Substitutions in a minibinder against a PTS EIIB type-2 domain-containing protein

The target was a PTS EIIB type-2 domain-containing protein from Bacillota.

Target sequence: MLKFVTVCGAGVGSSMMLRLYTQQILDSEQIDGTVEASDISSVSPNDYDVIITTSDFAERLRTNNNHIIRIDNMMDKEFLKSEILRVKNELGE

Starting binder sequence: SRRERFDRLTDRLEARLESAGAPEEVRENFREARDYFREEGVDAERQLERARRDYRTGGSEDARREGRNILEFFRVNFQKDPEEFLEELRQ

Computed backbone of the complex, before any changes:
């Protein structure tokens, strides 16, 4: 089971919106996982397998055990889906 | 009040989606967006004004990107121009 977190750098607003879209993709692709929303100042990156963020500061969240998906246009669901599928394959889930 | 006007405006938008036969996914997205902008401590007018300011004059790419994404999220999920909504909310 994969643990996703969506993170925004300027407040919490867009992370909630990313969580909605990410959950929709997990459901449609039948991926077993959970999605939480957070912000860059409060997130515990070691708790998650995949971090999805709109922030340029995404590299601050990288650990040896996670993957980061950086998305510029959160309305681009096809890009988000392709990145989630790529990371899922890399993690063997 | 502003919250009452927000509720009235978004009730009308939801009824429009329903009468147009909007799919369940679209209606769910509407409800999620409405909950976000209606949450205690979240003022829809302030959030949209901040997003507009950040998009237009934000001091960083992160701020401008965040502002644009919030405005587009509103436009897509409410099927309503955020500038027009702000004007109506203030009347």

All structures and binding effects described here were predicted by computation, and none was measured.

Mutant 1. Two substitutions were made in helix 4 of the binder, I to T at position 70 and N to Y at position 77. I70 had rested against target M17, and N77 had hydrogen-bonded to target Y21. With both in place, predicted binding was weaker than for the starting design, which was kept. The mutant could not be placed reliably on the target. Threonine may have offered M17 too little nonpolar surface, or tyrosine may have crowded Y21.

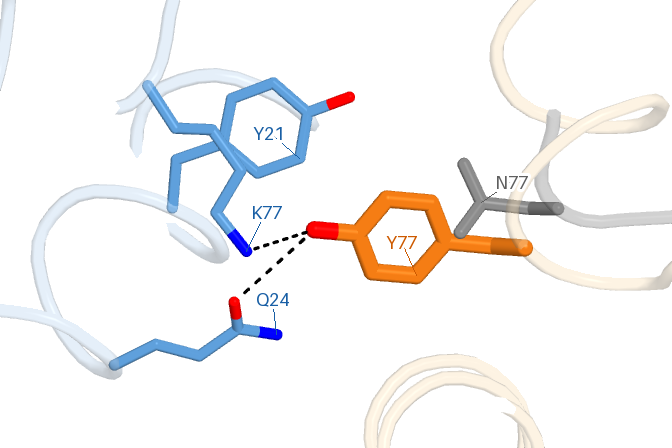
N to Y at position 77 near target Y21, Q24 and K77, with the old side chain gray, the new one orange and target residues blue. In every panel, a dashed line is a polar contact in that particular model; the text follows the consensus of the predictions, so the two can differ.

Mutant 2. N to Q at position 29, in helix 2, was paired with N to V at position 69, in helix 4. N29 had hydrogen-bonded to target Q24, while N69 had bonded to the backbone of target D72 and M74 and leaned on M74. This variant was predicted to bind less strongly than the starting design and was dropped. Its binding geometry was uncertain. A valine side chain cannot form hydrogen bonds, a plausible cost, although the longer glutamine may also have contributed.

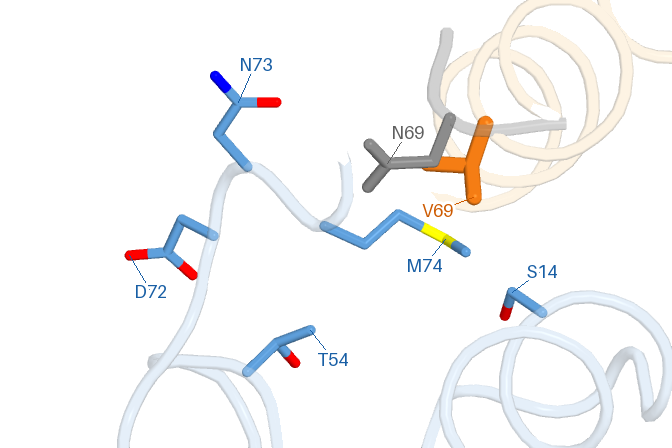
N to V at position 69, with target D72, N73 and M74.

Mutant 3. The substitution was V to E at position 76, where the helix 4 valine had touched target M75. Engineered into the starting design, it was predicted to preserve binding, and it was not carried forward. E76 still lay against M75, suggesting that the methylene groups of glutamate could stand in for valine.

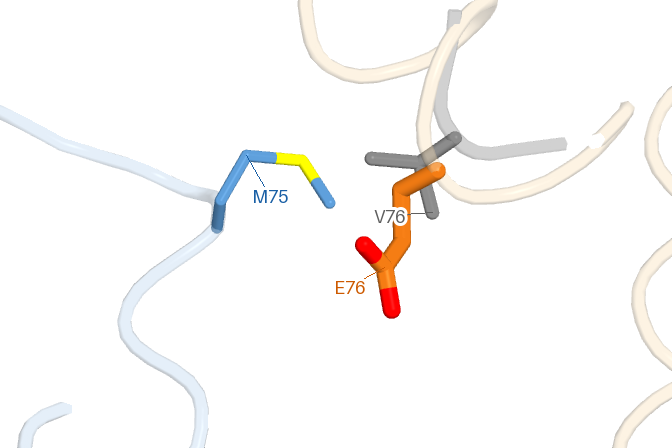
V to E at position 76, beside target M75.

Mutant 4. N to R at position 69 was combined with F to M at position 73. N69 had bonded to the target backbone at D72 and M74, and F73, a turn further along helix 4, had nestled among target M17, L20, Y21 and M74. With this pair, the modelled complex seemed far more loosely bound, and the starting design stayed. No dependable arrangement emerged. Arginine may have been too long for the backbone bonds, and flexible methionine may have filled the hydrophobic patch less well than a ring.

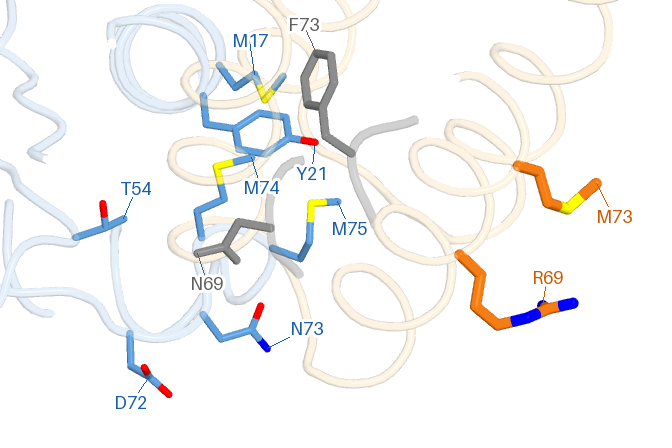
N to R at position 69 and F to M at position 73, overlaid on the earlier pose with target M17, Y21, D72 and M74.

Mutant 5. F to S at position 73 replaced only the ring that had contacted target M17, L20, Y21 and M74. With serine in place, computed binding was far weaker than for the starting design, and the mutant was set aside. Its contacts could not be assigned with confidence. A small polar side chain presumably left the target's hydrophobic patch uncovered.

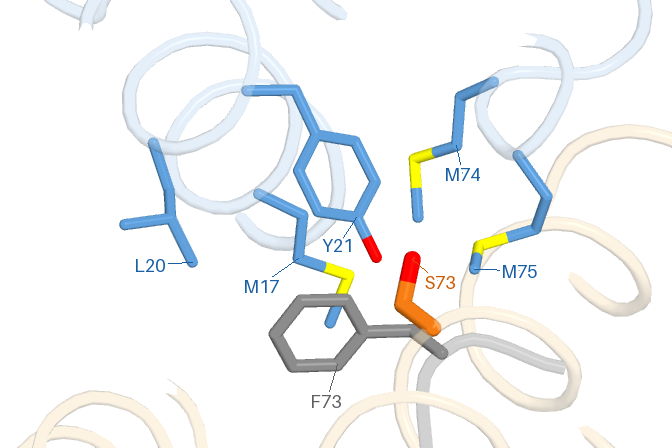
F to S at position 73, overlaid on the earlier pose with target M17, L20, Y21 and M74.

Mutant 6. F to Y at position 73 added a hydroxyl to the ring sitting in that patch. This variant was expected to bind about as strongly as the starting design, which remained the best design so far. Y73 kept target M17, Y21 and M74 as neighbours and exchanged L20 for M75. In this background there was apparently room for the hydroxyl.

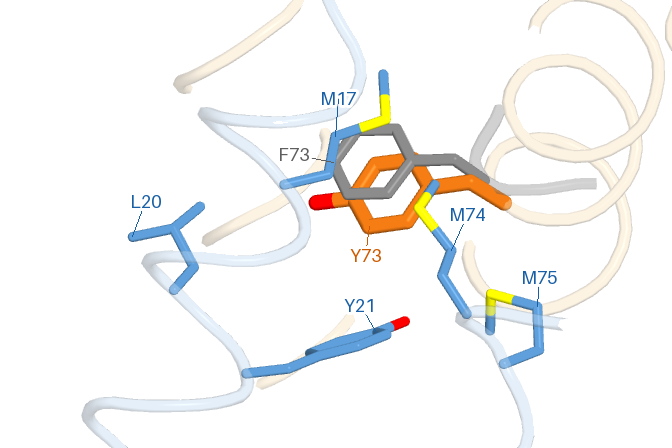
F to Y at position 73, among target M17, L20, Y21, M74 and M75.

Mutant 7. E to F at position 25 altered a helix 2 residue that had no persistent contact with the target. Introduced into the starting design, it loosened predicted binding and was not kept. The bound geometry was unresolved, so contacts did not explain the result.

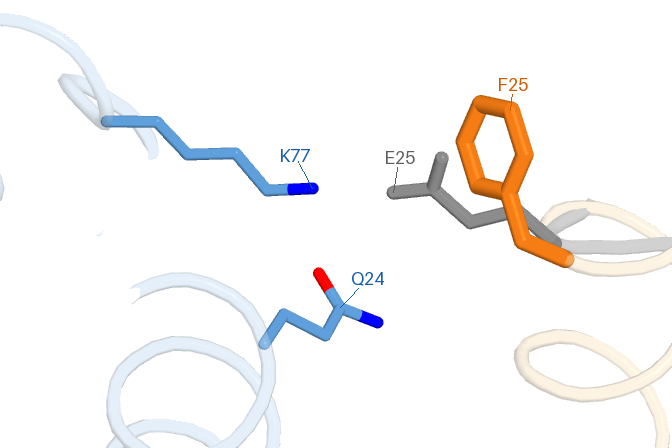
E to F at position 25, with target Q24 and K77.

Mutant 8. The substitution was R to W at position 65, in helix 4. R65 had formed salt bridges with target D56 and D72, lain against T54 and D72, and bonded to the T54 backbone, but it also sat near the like charge of target R70. With tryptophan, the modelled complex seemed more tightly bound, and this became the best design so far. W65 rested on target D72. In helix 2, binder Y36 traded target M17 for L20 and a bond to the M16 backbone, and binder E40 reached M16. Binder N29 and E32 lost target Q24 and L20, respectively. Relief of charge repulsion or the resettling of helix 2 may have outweighed the lost salt bridges.

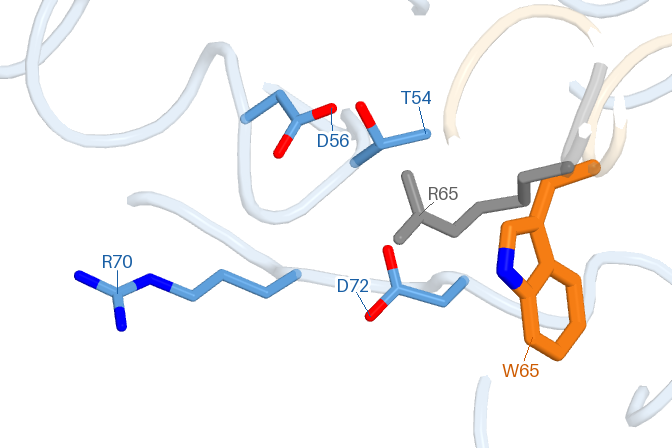
R to W at position 65, with target T54, D56, R70 and D72.

Mutant 9. D to Y at position 62 replaced a helix 4 carboxylate that lay close to another, on target D56. With tyrosine in place, predicted binding was stronger than for mutant 8, and the design carrying Y62 and W65 became the best design so far. Y62 hydrogen-bonded to the backbone of target G9 and packed against G9 and F57, while binder N69 regained a bond to the backbone of target M74. The gain probably came from exchanging a repulsive charge for a ring that could both pack and hydrogen-bond.

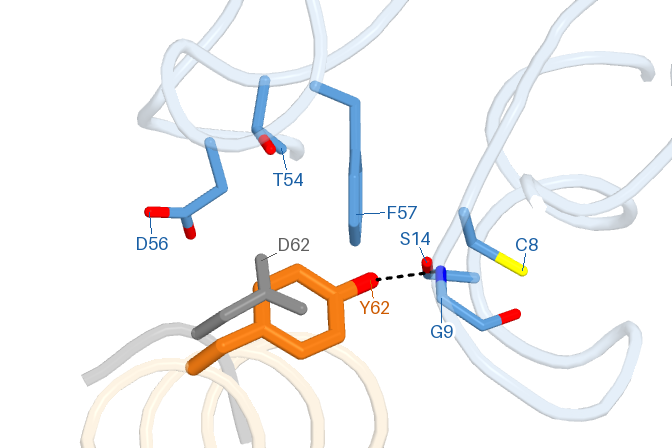
D to Y at position 62, with target G9, D56 and F57.

Mutant 10. Helix 2 received E to R at position 32 and E to S at position 40. E32 had hydrogen-bonded to target Q24, and E40 had touched target M16 and formed a salt bridge with R19. This variant was predicted to bind far less strongly than mutant 9 and was dropped. R32 lay against Q24 without the hydrogen bond, S40 made no lasting contact, and binder I70 lost target S14. Losing the salt bridge and adding positive charge to the helix facing R19 were both plausible costs, but the substitutions were not tested apart.

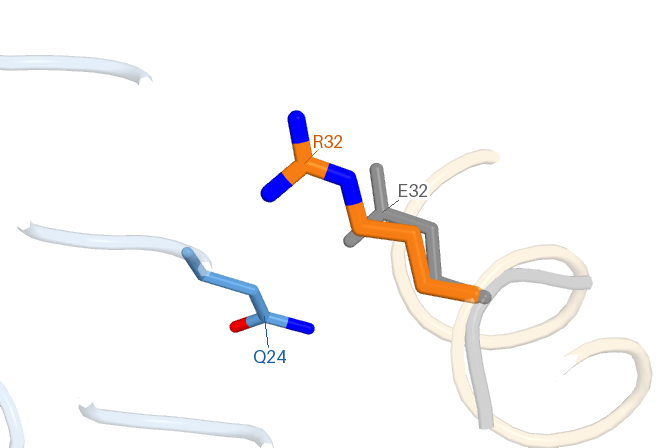
E to R at position 32, beside target Q24.

Mutant 11. Y to E at position 36 removed the helix 2 ring that had covered target M16 and L20 and bonded to the M16 backbone. Engineered into mutant 9, it greatly loosened computed binding and was rejected. E36 still touched both residues and formed a salt bridge with target R19, but lacked the backbone bond. Binder F37 and V42 reached M16, and binder I70 lost target S14. The new charge pair apparently could not replace tyrosine's broad ring and hydrogen bond.

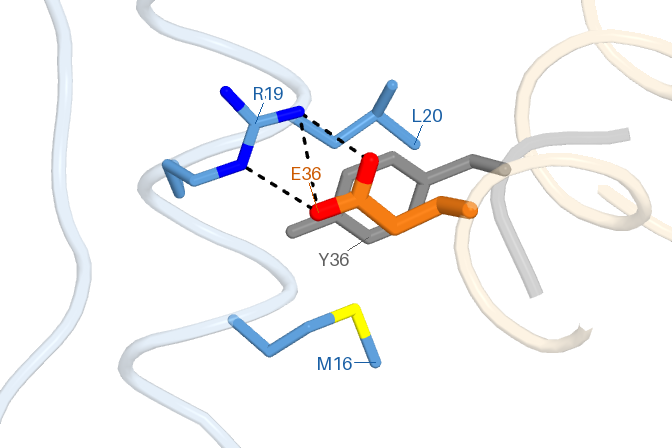
Y to E at position 36, with target M16, R19 and L20.

Mutant 12. F to Y at position 73 was made again, now in mutant 9, where F73 still contacted target M17, L20, Y21 and M74. With tyrosine, the modelled complex seemed far more loosely bound, so F73 was retained. No trustworthy placement was found, leaving the contrast with mutant 6 unexplained. Possibly the interface formed with Y62 and W65 left less freedom to accommodate a hydroxyl.

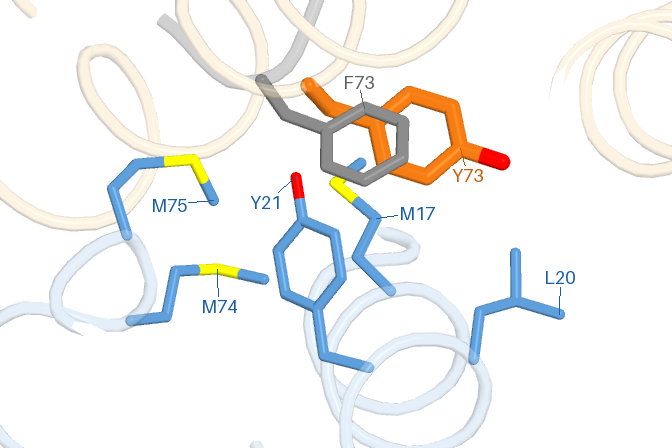
F to Y at position 73, with target M17, L20, Y21, M74 and M75.

Mutant 13. E to A at position 32 trimmed away the carboxylate that had hydrogen-bonded to target Q24. With alanine in place, expected binding was about the same as for mutant 9, which remained the best design so far. A32 only grazed target L20 and Q24, and binder R50 gained packing against target A10. The bond to Q24 therefore seemed dispensable.

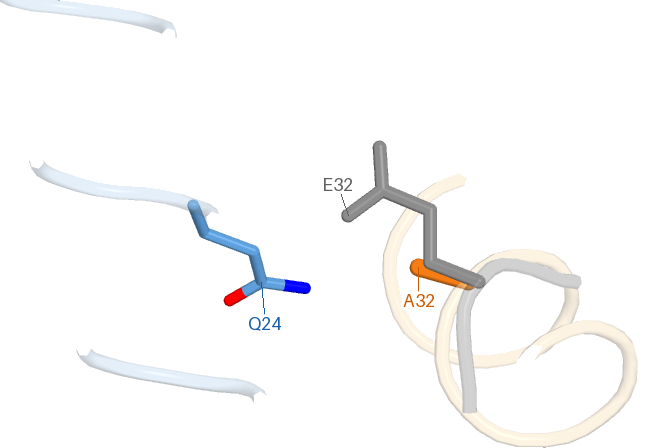
E to A at position 32, beside target Q24.

Mutant 14. N to V at position 69 was combined with F to M at position 73. N69 had touched target M74 and bonded to its backbone, and F73 had occupied the adjoining hydrophobic patch. This variant was computed to bind far less strongly than mutant 9 and was discarded. Its position on the target was uncertain. Loss of the amide, the ring or both could have been responsible. Each substitution had appeared in an earlier unfavorable pair, but neither was tested alone.

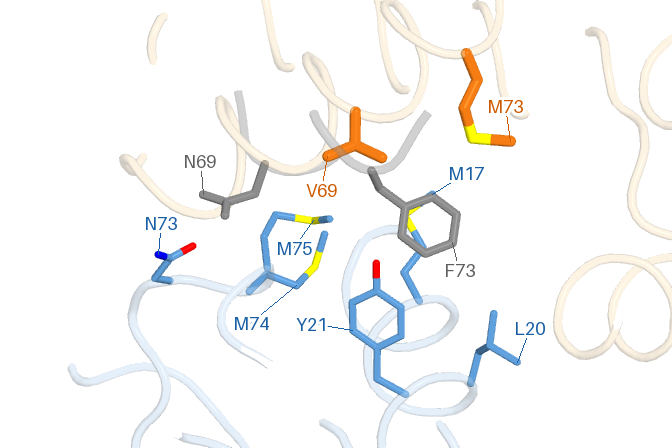
N to V at position 69 and F to M at position 73, overlaid on the earlier pose with target M17, L20, Y21 and M74.

Mutant 15. A to W at position 33, in helix 2, came with R to I at position 50, in helix 3. A33 had just brushed target L20, and R50 had bonded to the backbone of target A10. Built into mutant 9, the pair greatly loosened predicted binding and was not kept. W33 met target M17, while I50 scarcely reached target G11 and V12. Binder E25 gained a salt bridge with target K77, and binder N29 engaged target L20 and Q24. However, binder E32 lost its bond to Q24, and binder Y36 lost both L20 and its bond to target M16. The bulky indole may have displaced helix 2, and losing the arginine's hold on the loop may also have mattered.

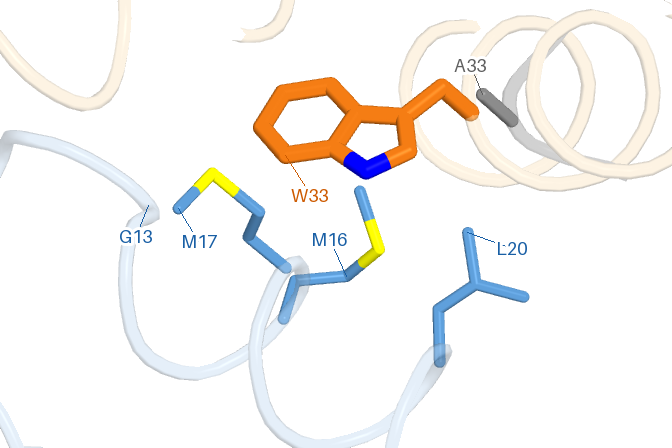
A to W at position 33, with the old binder overlaid on the new pose near target G13, M16, M17 and L20.

Mutant 16. Y to V at position 36 replaced the tyrosine that had lain over target M16 and L20 and bonded to the M16 backbone. With valine, the modelled complex seemed far more loosely bound, and mutant 9 stayed. V36 touched both residues but made no hydrogen bond. Together with mutant 11, this suggested that contact alone was insufficient and that the site needed tyrosine's ring, its hydroxyl or both.

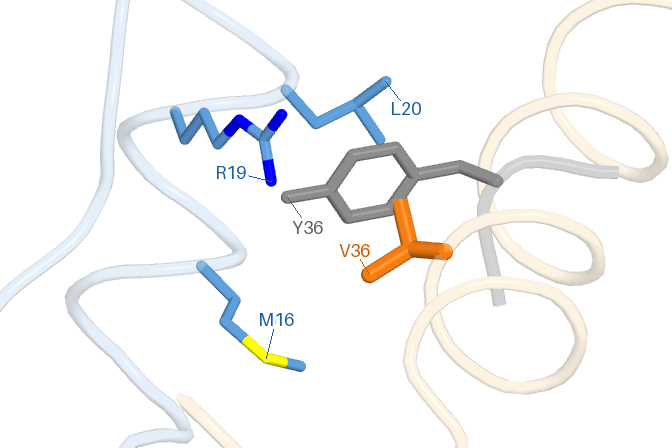
Y to V at position 36, with target M16, R19 and L20.

Mutant 17. E to Y at position 32 put a ring where glutamate had bonded to target Q24. With tyrosine in place, predicted binding was far weaker than for mutant 9, and E32 was retained. Y32 lay against target L20, Q23 and Q24 and hydrogen-bonded to D27 and the backbone of Q23 and Q24. Binder N29 also bonded to Q24. Meanwhile binder E40 lost target M16, binder I70 lost target M17, and binder N69 lost its bond to target M74. Since alanine had been tolerated here, the likely problem was that the ring's new contacts drew the binder away from more central ones.

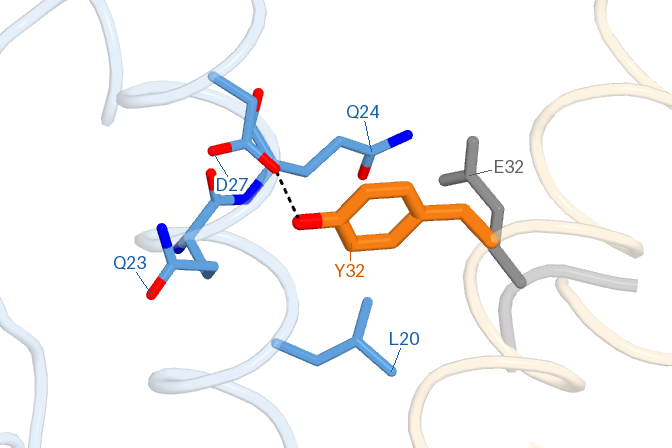
E to Y at position 32, with target L20, Q23, Q24 and D27.

Mutant 18. The substitution was I to P at position 70, where isoleucine had fitted against target G13, S14 and M17. This variant was predicted to bind far less strongly than mutant 9 and was dropped. No reliable bound structure was obtained. Proline lacks the backbone NH that a helix uses for hydrogen bonding, so it may have distorted helix 4 as well as reducing the hydrophobic contact.

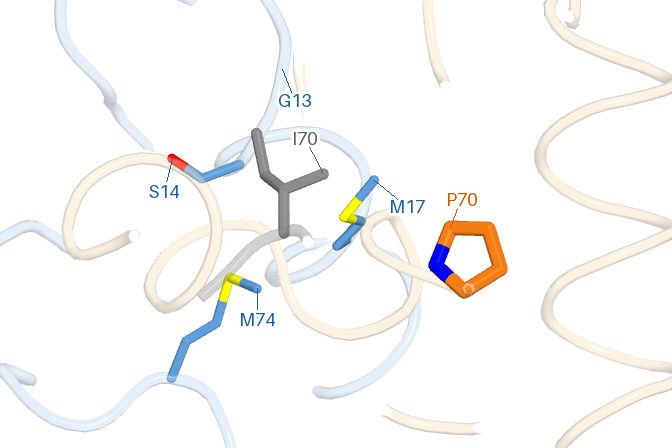
I to P at position 70, overlaid on the earlier pose with target G13, S14, M17 and M74.

Mutant 19. A to T at position 33 was paired with W to R at position 65, which restored the starting residue there. A33 had made only glancing contact with target L20, and W65 had rested on target T54 and D72 and bonded to the D72 backbone. Engineered into mutant 9, the pair greatly tightened predicted binding and was carried forward. T33 packed against L20, and R65 formed salt bridges with target D56 and D72 while still lying against D72. Binder E32, V42 and Q47 gained packing with target Q24, M16 and G13, respectively. Binder E66 lost its packing and backbone bond to target S14, and binder N69 lost its bond to target M74. Threonine may have filled a gap too small for tryptophan, and arginine may have fitted better beside binder Y62 than beside D62. Neither substitution could be credited alone.

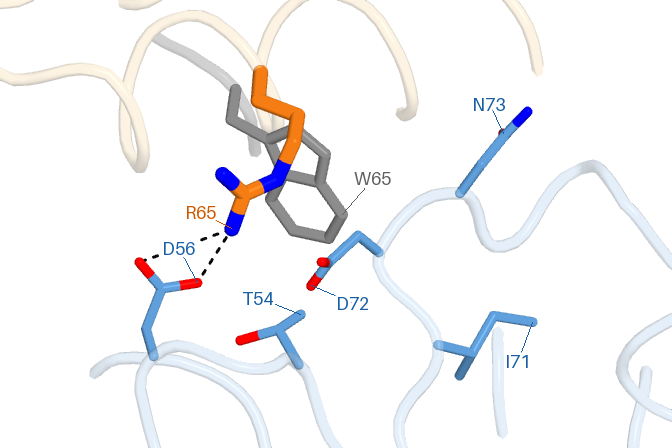
W to R at position 65, with target T54, D56 and D72.

Mutant 19 was the best design overall, with far stronger predicted binding than the starting design. It differed from that design only by A to T at position 33 and D to Y at position 62.

Final binder sequence: SRRERFDRLTDRLEARLESAGAPEEVRENFRETRDYFREEGVDAERQLERARRDYRTGGSEYARREGRNILEFFRVNFQKDPEEFLEELRQ

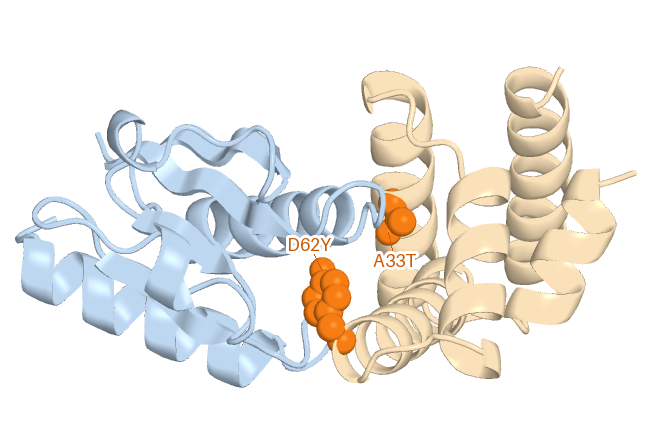
The whole final complex, with the target pale blue, the binder pale orange and the side chains that differ from the start, T33 and Y62, as orange spheres.

The predictions favored a binder that covered the target's hydrophobic surface at M16, M17, L20, Y21, M74 and M75 and hydrogen-bonded to nearby backbone. Three aromatic binder residues had the clearest support from single substitutions. F73 sat among target M17, Y21 and M74, Y36 covered target M16 and L20 and bonded to the M16 backbone, and Y62 reached target G9 and F57 without repelling D56.

Around them, the favored design had a hydrophobic isoleucine at 70 against target M17, asparagines at 69 and 77 for the target's D72 backbone and Y21, glutamate at 40 opposite target R19, arginine at 50 on the target loop around G11, and a compact threonine at 33 against target L20. Evidence for these came mostly from paired substitutions and was less certain. Position 65 appeared to depend on context, with tryptophan preferred alongside binder D62 and arginine present in the best design alongside T33 and Y62. Alanine at 32 and glutamate at 76 were tolerated where tested.

The predictions argued against an acid at 62, non-aromatic residues at 36 or 73, proline at 70, tyrosine at 32 and phenylalanine at 25. Even tyrosine at 73 was tolerated in only one of two backgrounds. They favored keeping the central packing intact over adding contacts at the edge of the interface.